# Side-chain changes in a minibinder against a DPANN HEPN domain-containing protein

The target was a HEPN domain-containing protein from the DPANN group.

Target sequence: MINSFKYYLSGGYVKKKTPDSEEAKALLEKAKNRLEYTKSREVNDKTSQFVLEDAYEAIRESAQALMSVKGFKPYSHEATISFIKEFYSSDFDEGEFHKFDRFRQLRNDSVYKAKTVANEDAKASVLFAIEFINKVNILLKSKK

Starting binder: MKPKDLDINSPAFRVIAAKIFARAGLDYASTPMSAKSQLRIVANDATDEEKAEYLRLRREELAQ

In silico complex, binder last:
């Protein structure tokens, strides 16, 4: 369950910091590079866990770029999702928040419980990462 | 302007979307993005000048 942004802020799972657009650019470039590496990899039973983990990490890095522009630093992945819901609800919908959180859970199971990842989940994570990062790229160039 | 006010299939939409994507270094025709996201981006990110251009182009299209 993802709580409100205020919940994570008051709990110390996200902290205010000086807005940093140069850090945001660097995080986005890192996310884009990770995504290109991830897109180049074959998805099969031996690779699906790593493909999903890298796709998710690219999504998270791009979301963190948005946080840097707004002057926040996350200390949990749930806090990162709550930030997008709070500050970018006009740009992302509930289906996208659900997918972000779903892939977060799959990534956690893969990393901490060594659970296998279905090939279709790995492929879906890559498709979601591509669209998510394209949107973040546009949002960071927005005159807003 | 809201997403529901835009016609994603119109030439006017492509003109404005291409400008927005180009600002981010993206080629609109080849950049994966869902229709729902495209509508939101154009609605939220178009400049006042781009919104006026969309409406002008749509008026011309609908007068044909």
């Amino acid at each position: 369950m993802i709580n409100s942004f205020k919940y994570y802020l008051s709990g110390g799972y996200v902290k205010k910091k000086t807005p940093d657009s140069e850090e945001a650019k660097a995080l986005l470039e890192k996310a884009k590079n990770r995504l290109e590496y991830t897109k180049s990899r074959e998805v099969n039973d031996k690779t699906s866990q790593f493909v999903l983990e890298d796709a998710y990490e690219a999504i998270r890095e791009s979301a963190q770029a948005l946080m840097s522009v707004k002057g926040f630093k996350p200390y949990s992945h749930e806090a990162t999702i709550s930030f997008i819901k709070e500050f970018y609800s006009s740009d992302f919908d509930e289906g996208e928040f659900h997918k972000f959180d779903r892939f977060r859970q799959l990534r956690n199971d893969s990393v901490y419980k060594a659970k296998t990842v279905a090939n279709e989940d790995a492929k879906a994570s890559v498709l979601f990462a591509i669209e998510f990062i394209n949107k973040v790229n546009i949002l960071l160039k927005s005159k807003k | 302007m809201k997403p529901k006010d835009l016609d994603i299939n119109s030439p006017a939409f492509r003109v404005i979307a291409a400008k927005i994507f180009a600002r981010a270094g993206l080629d609109y025709a080849s950049t994966p993005m869902s229709a729902k996201s495209q509508l939101r981006i154009v609605a939220n990110d178009a400049t006042d000048e781009e919104k006026a251009e969309y409406l002008r182009l749509r008026r011309e299209e609908l007068a044909q």

All structures and outcomes below were computed by a prediction model rather than measured, and may not reflect real binding.

## 1. Positions 26 and 33

Relative to the starting binder, changing L to G at position 26 and M to L at position 33 greatly weakened the predicted association. Both loop residues had rested against a target helix, L26 on I138 and M33 on N134 and K135. The variant could not be placed reliably, possibly because glycine made the loop too flexible.

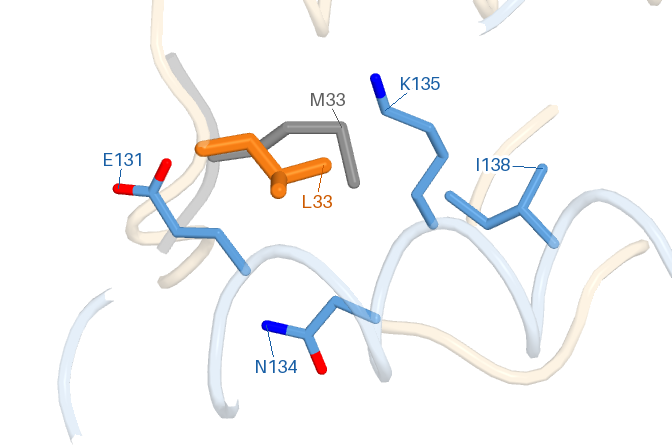
M to L at position 33, overlaid on the earlier pose near target E131, N134, K135 and I138, with the old side chain gray, the new one orange and target residues blue. These views use one predicted model apiece and draw its polar contacts as dashes; only those that persist from model to model count as bonds in the text.

## 2. Positions 33 and 44

Against the current lead, still the starting binder, the variant with M to A at position 33 and N to Q at position 44 lost heavily on predicted affinity. No dependable pose emerged. Alanine offered less surface to target N134 and K135, while the longer glutamine may have disrupted the hydrogen bonds from binder N44, in helix 2, to target D91 and the S90 backbone.

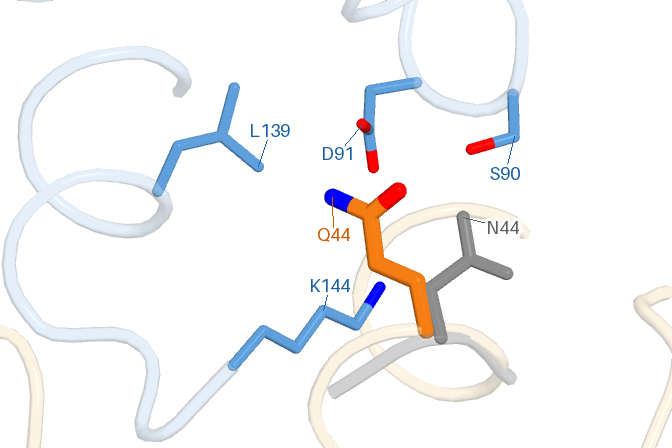
N to Q at position 44, overlaid on the earlier pose near target S90, D91, L139 and K144.

## 3. Positions 32 and 40

Changing P to Q at position 32 and R to Y at position 40 was expected to weaken the complex greatly, leaving its arrangement uncertain. Binder P32, in the loop, had touched target I130 and made a backbone hydrogen bond to N134. Binder R40, in helix 2, had lain against target D91 and D93 and hydrogen-bonded to the F92 backbone. Losing either proline's rigidity or a positive charge beside the aspartates could have contributed.

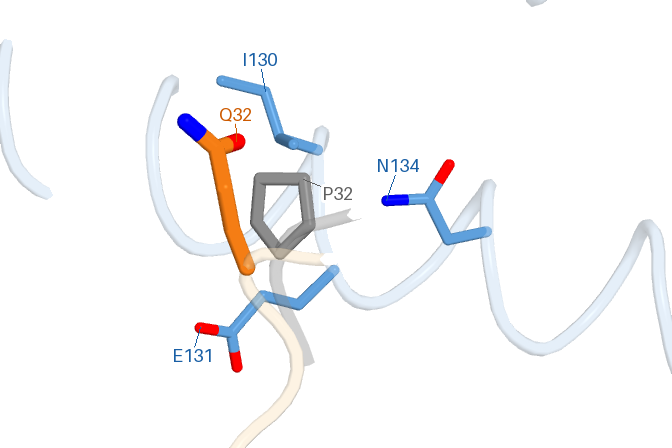
P to Q at position 32, overlaid on the earlier pose near target I130, E131 and N134.

## 4. Positions 32 and 40

Per the model, P to Q at position 32 with R to H at position 40 probably lowered affinity sharply. The pose was again unresolved. Histidine, shorter and mostly neutral, seemed a poor substitute for arginine at the acidic target loop, although the shared glutamine could explain both this result and the previous one.

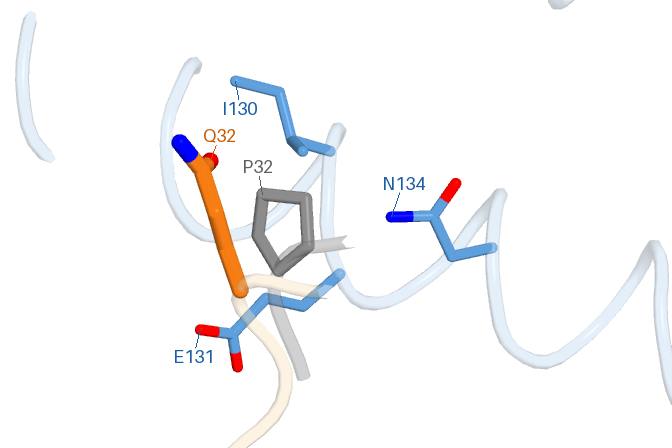
P to Q at position 32, overlaid on the earlier pose with target I130, E131 and N134.

## 5. Positions 23 and 26

As a result of R to K at position 23 and L to G at position 26, predicted affinity fell steeply and no reliable pose remained. Binder R23, in helix 1, had only grazed target K141, and lysine preserved its charge. Suspicion therefore fell on G26, beside target I138, which was also present in variant 1.

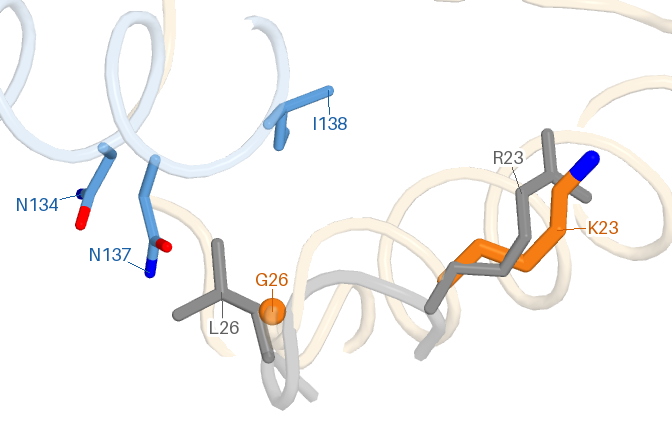
L to G at position 26 and R to K at position 23, overlaid on the earlier pose near target N134, N137 and I138.

## 6. Positions 33 and 45

With M to L at position 33 and D to Q at position 45, predicted binding rose above that of the current lead. Binder L33 kept the contact with target K135 and exchanged N134 for E131. At position 45 in helix 2, simple contact with target S142 became a hydrogen bond, plausibly because glutamine reached farther and carried a donor group. Binder I41 also gained contact with target L139. The two contributions could not be separated, and both changes were carried forward in the new lead.

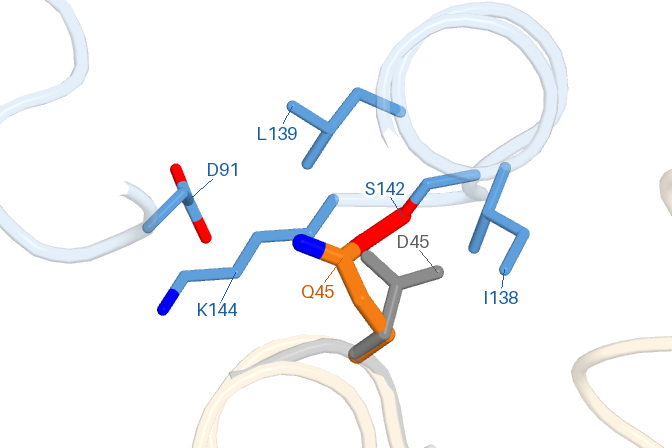
D to Q at position 45, with target D91, I138, L139, S142 and K144.

## 7. Positions 21 and 40

Relative to the current lead, F to W at position 21 and R to Q at position 40 weakened the modelled association. The larger ring, in helix 1, still met target I138. Binder Q40 stayed against target D91 but hydrogen-bonded to K135 in place of the F92 backbone, and binder I41 lost target L139. The new bond may not have compensated for removing a positive charge from the acidic patch.

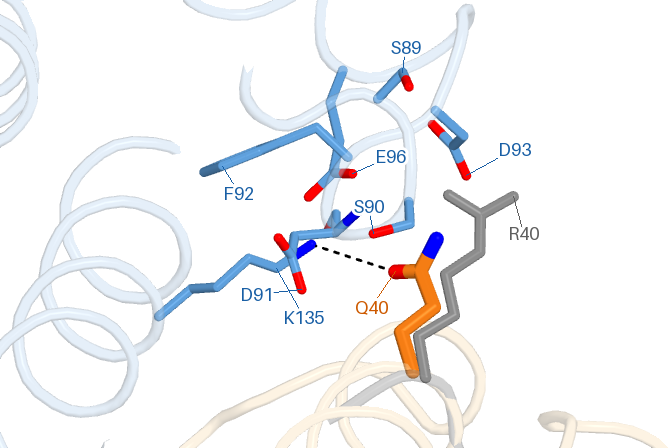
R to Q at position 40, with target S89, S90, D91, F92, D93, E96 and K135.

## 8. Positions 23 and 26

Against the current lead, the variant with R to M at position 23 and L to F at position 26 lost by a wide margin on predicted affinity. Its placement was uncertain. Binder R23 had merely brushed target K141 and K143, whereas L26 had sat against I138, where a rigid aromatic ring may have been too bulky.

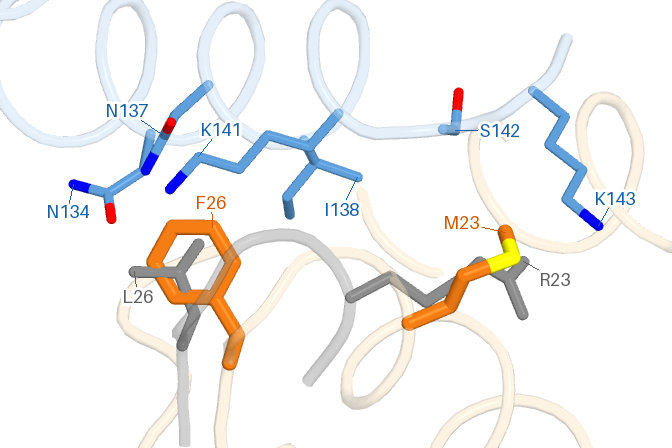
L to F at position 26 and R to M at position 23, with target N134, N137, I138, K141, S142 and K143.

## 9. Positions 36 and 41

Changing K to R at position 36 and I to L at position 41, both in helix 2, was expected to weaken the complex. Binder R36 retained the salt bridge to target D93, and L41 retained contact with target K135, I138 and L139. However, binder R40 lost its hydrogen bond to the target F92 backbone, suggesting that even conservative changes could disturb a neighbor.

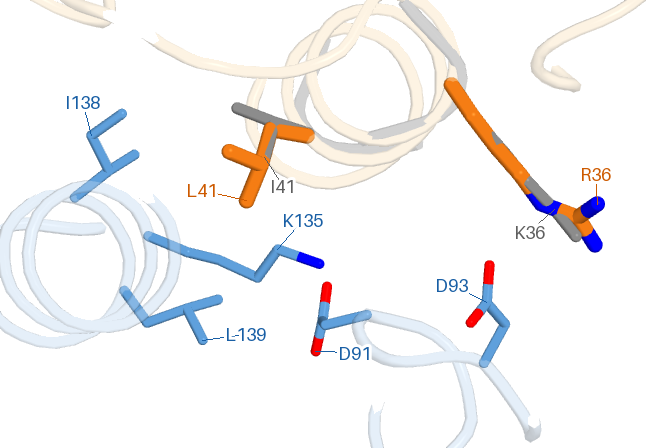
I to L at position 41 and K to R at position 36, with target D91, D93, K135, I138 and L139.

## 10. Positions 21 and 47

Per the model, F to W at position 21 with T to Q at position 47 probably lowered affinity substantially. Binder W21 still touched target I138, and loop position 47 had no persistent target contact before or after. As in the other W21 variant, binder I41 lost target L139, hinting that the larger ring shifted the packing. The contacts did not explain the size of the drop.

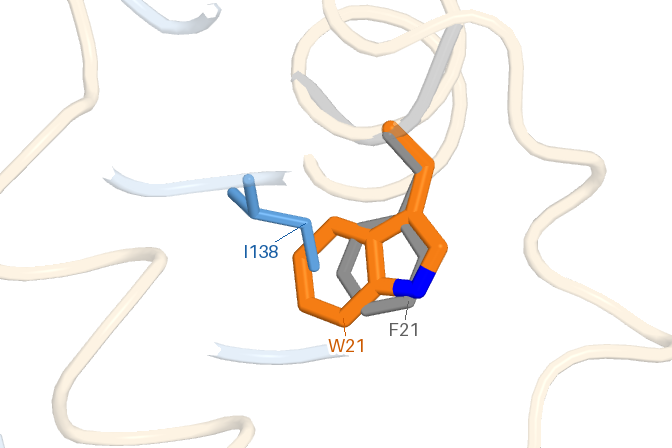
F to W at position 21, with target I138.

## 11. Positions 24 and 45

As a result of A to D at position 24 and Q back to D at position 45, predicted affinity decreased sharply, with no dependable pose. Binder A24, in helix 1, had nestled against target N137, I138 and K141, with a backbone hydrogen bond to N137. Aspartate may have been too large and too costly to bury there. The reversion also removed the glutamine that had bonded to target S142.

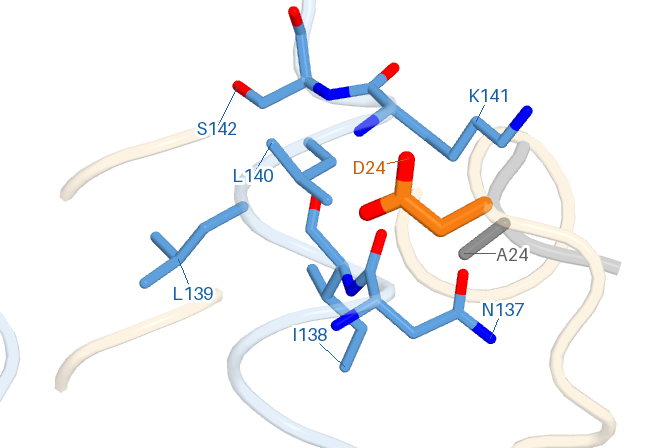
A to D at position 24, overlaid on the earlier pose near target N137, I138, L139, L140, K141 and S142.

## 12. Positions 31 and 33

With T to V at position 31 and L back to M at position 33, predicted binding fell far below that of the current lead. Binder V31 touched target N134 as threonine had, while M33 kept K135 and returned from E131 to N134. These modest shifts did not account for so large a loss, though the loop may have depended on the threonine hydroxyl or the leucine's shape.

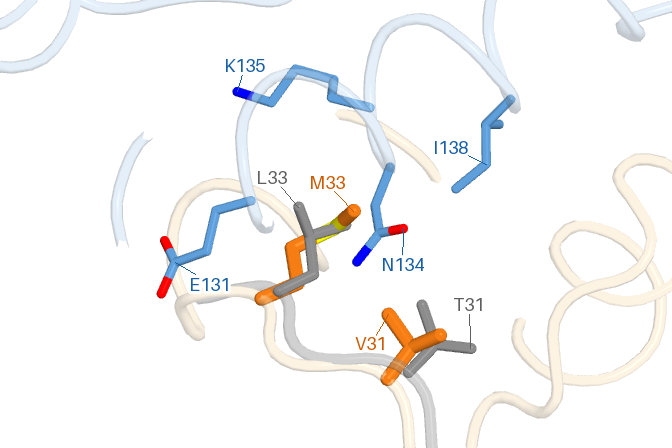
L to M at position 33 and T to V at position 31, with target E131, N134, K135 and I138.

## 13. Positions 26 and 33

Relative to the current lead, L to E at position 26 and L to V at position 33 weakened the predicted association. Binder E26 traded contact with target I138 for a hydrogen bond to N137. The shorter V33 lost target K135 and only skimmed E131, N134 and I138. Binder R23 gained a hydrogen bond to the target S142 backbone, but A24 no longer rested on target N137, nor I41 on L139. The added polar bonds apparently did not offset the looser packing.

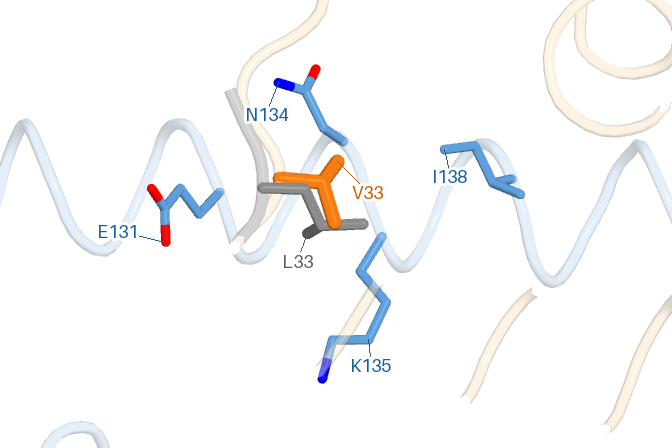
L to V at position 33, with target E131, N134, K135 and I138.

## 14. Positions 37 and 45

Against the current lead, the variant with S to K at position 37 and Q to D at position 45 lost heavily on predicted affinity and could not be positioned reliably. Binder S37, in helix 2, had hydrogen-bonded to target K135, so lysine probably brought crowding and charge repulsion. The glutamine that bonded to target S142 was also gone, although D45 had allowed a defined pose in the starting binder.

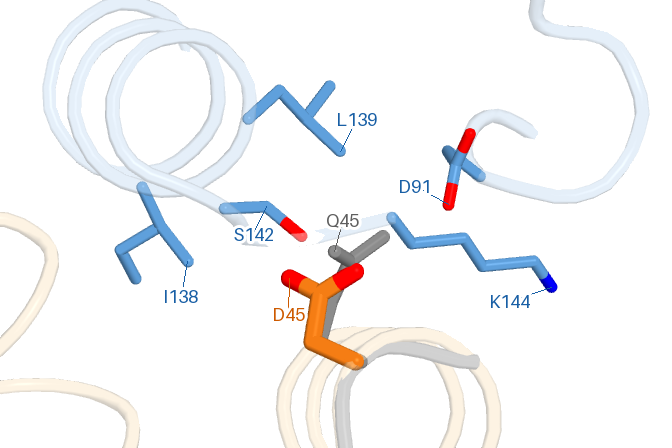
Q to D at position 45, overlaid on the earlier pose near target D91, I138, L139, S142 and K144.

## 15. Positions 23 and 44

Changing R to I at position 23 and N to H at position 44 was expected to weaken the complex. Binder position 23 remained peripheral, with I23 just reaching target K141 and S142. Binder H44 kept the hydrogen bond to the target S90 backbone but lost those to D91 and K144, and binder I41 lost target L139. Asparagine's compact amide appeared to fit this polar site better than a ring.

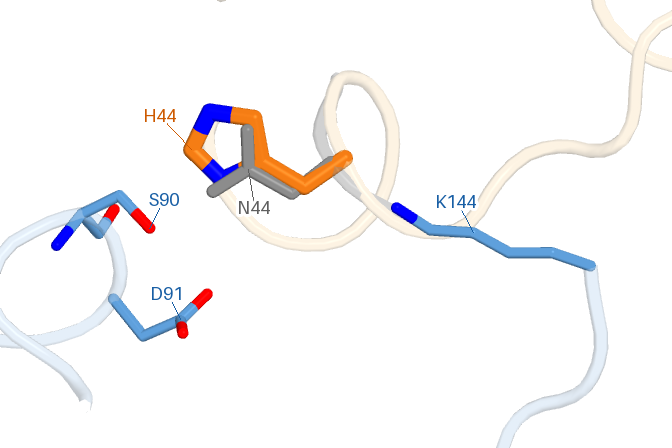
N to H at position 44, with target S90, D91 and K144.

## 16. Positions 40 and 44

Per the model, R to Q at position 40 with N to A at position 44 probably lowered affinity greatly. Binder Q40 left target D91 and F92 and hydrogen-bonded to K135, while A44 kept only its backbone bond to target K144. Binder Q45 gained a hydrogen bond to target D91 and contact with L139, evidently too little to replace both links to the target's S90–D93 loop.

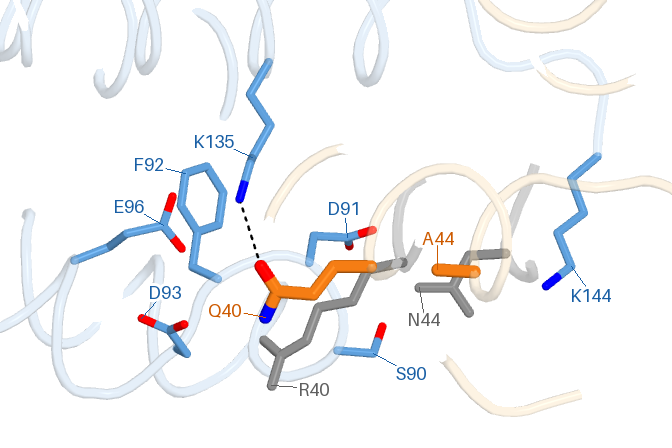
R to Q at position 40 and N to A at position 44, with target S90, D91, F92, D93, E96, K135 and K144.

## 17. Positions 26 and 46

As a result of L to A at position 26 and A to S at position 46, predicted affinity increased, and both changes were kept. Binder A26 only grazed target I138, and loop position 46 had no lasting target contact in either form. Elsewhere, binder R23 settled against target S142 and hydrogen-bonded to its backbone, and L33 gained target N134. Binder A24 no longer rested on target N137, and I41 lost target K135 and L139. Alanine may have let the binder reseat without glycine's flexibility, although neither change was tested alone.

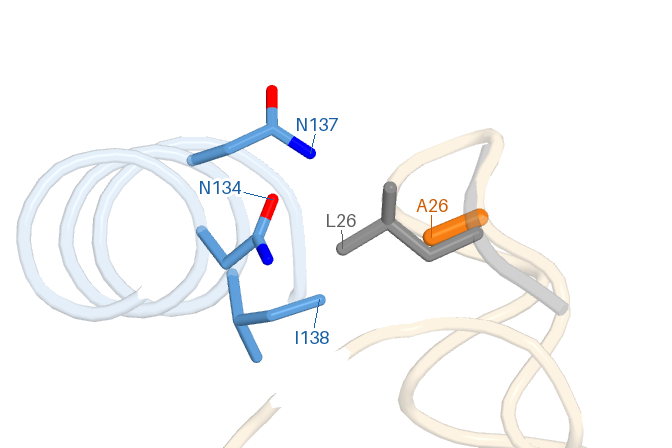
L to A at position 26, with target N134, N137 and I138.

## What the predictions favored

Variant 17 was the best design overall. It carried A26, L33, Q45 and S46, had a confidently modelled interface, and was predicted to bind far better than the starting binder.

Final binder: MKPKDLDINSPAFRVIAAKIFARAGADYASTPLSAKSQLRIVANQSTDEEKAEYLRLRREELAQ

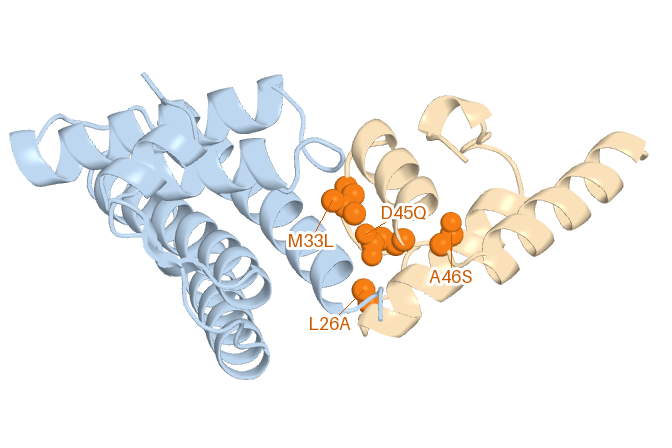
The final complex, with the target pale blue, the binder pale orange and side chains that differ from the start as orange spheres.

Along the target helix spanning I130 to K141, the predictions favored closely fitted, mostly nonpolar side chains. Binder F21, A24 and I41 surrounded target I138, while T31, P32 and L33 covered I130, E131, N134 and K135. Position 26 did best with alanine, and position 37 with a small serine bonded to target K135.

At the target's acidic loop, they favored positive charge and well-placed hydrogen bonds: binder K36 paired with target D93, R40 with D91 and the F92 backbone, and N44 with D91 and the S90 backbone. Near the target's C terminus, the long polar side chains of binder Q45 and R23 both bonded to S142.

Because every change was tested in a pair, the cautions remained inferences. The predictions disfavored variants with glycine or phenylalanine at binder position 26, tryptophan at 21, charge at 24 or 37, a side chain shorter than leucine at 33, or any tested replacement of T31, P32, R40 or N44.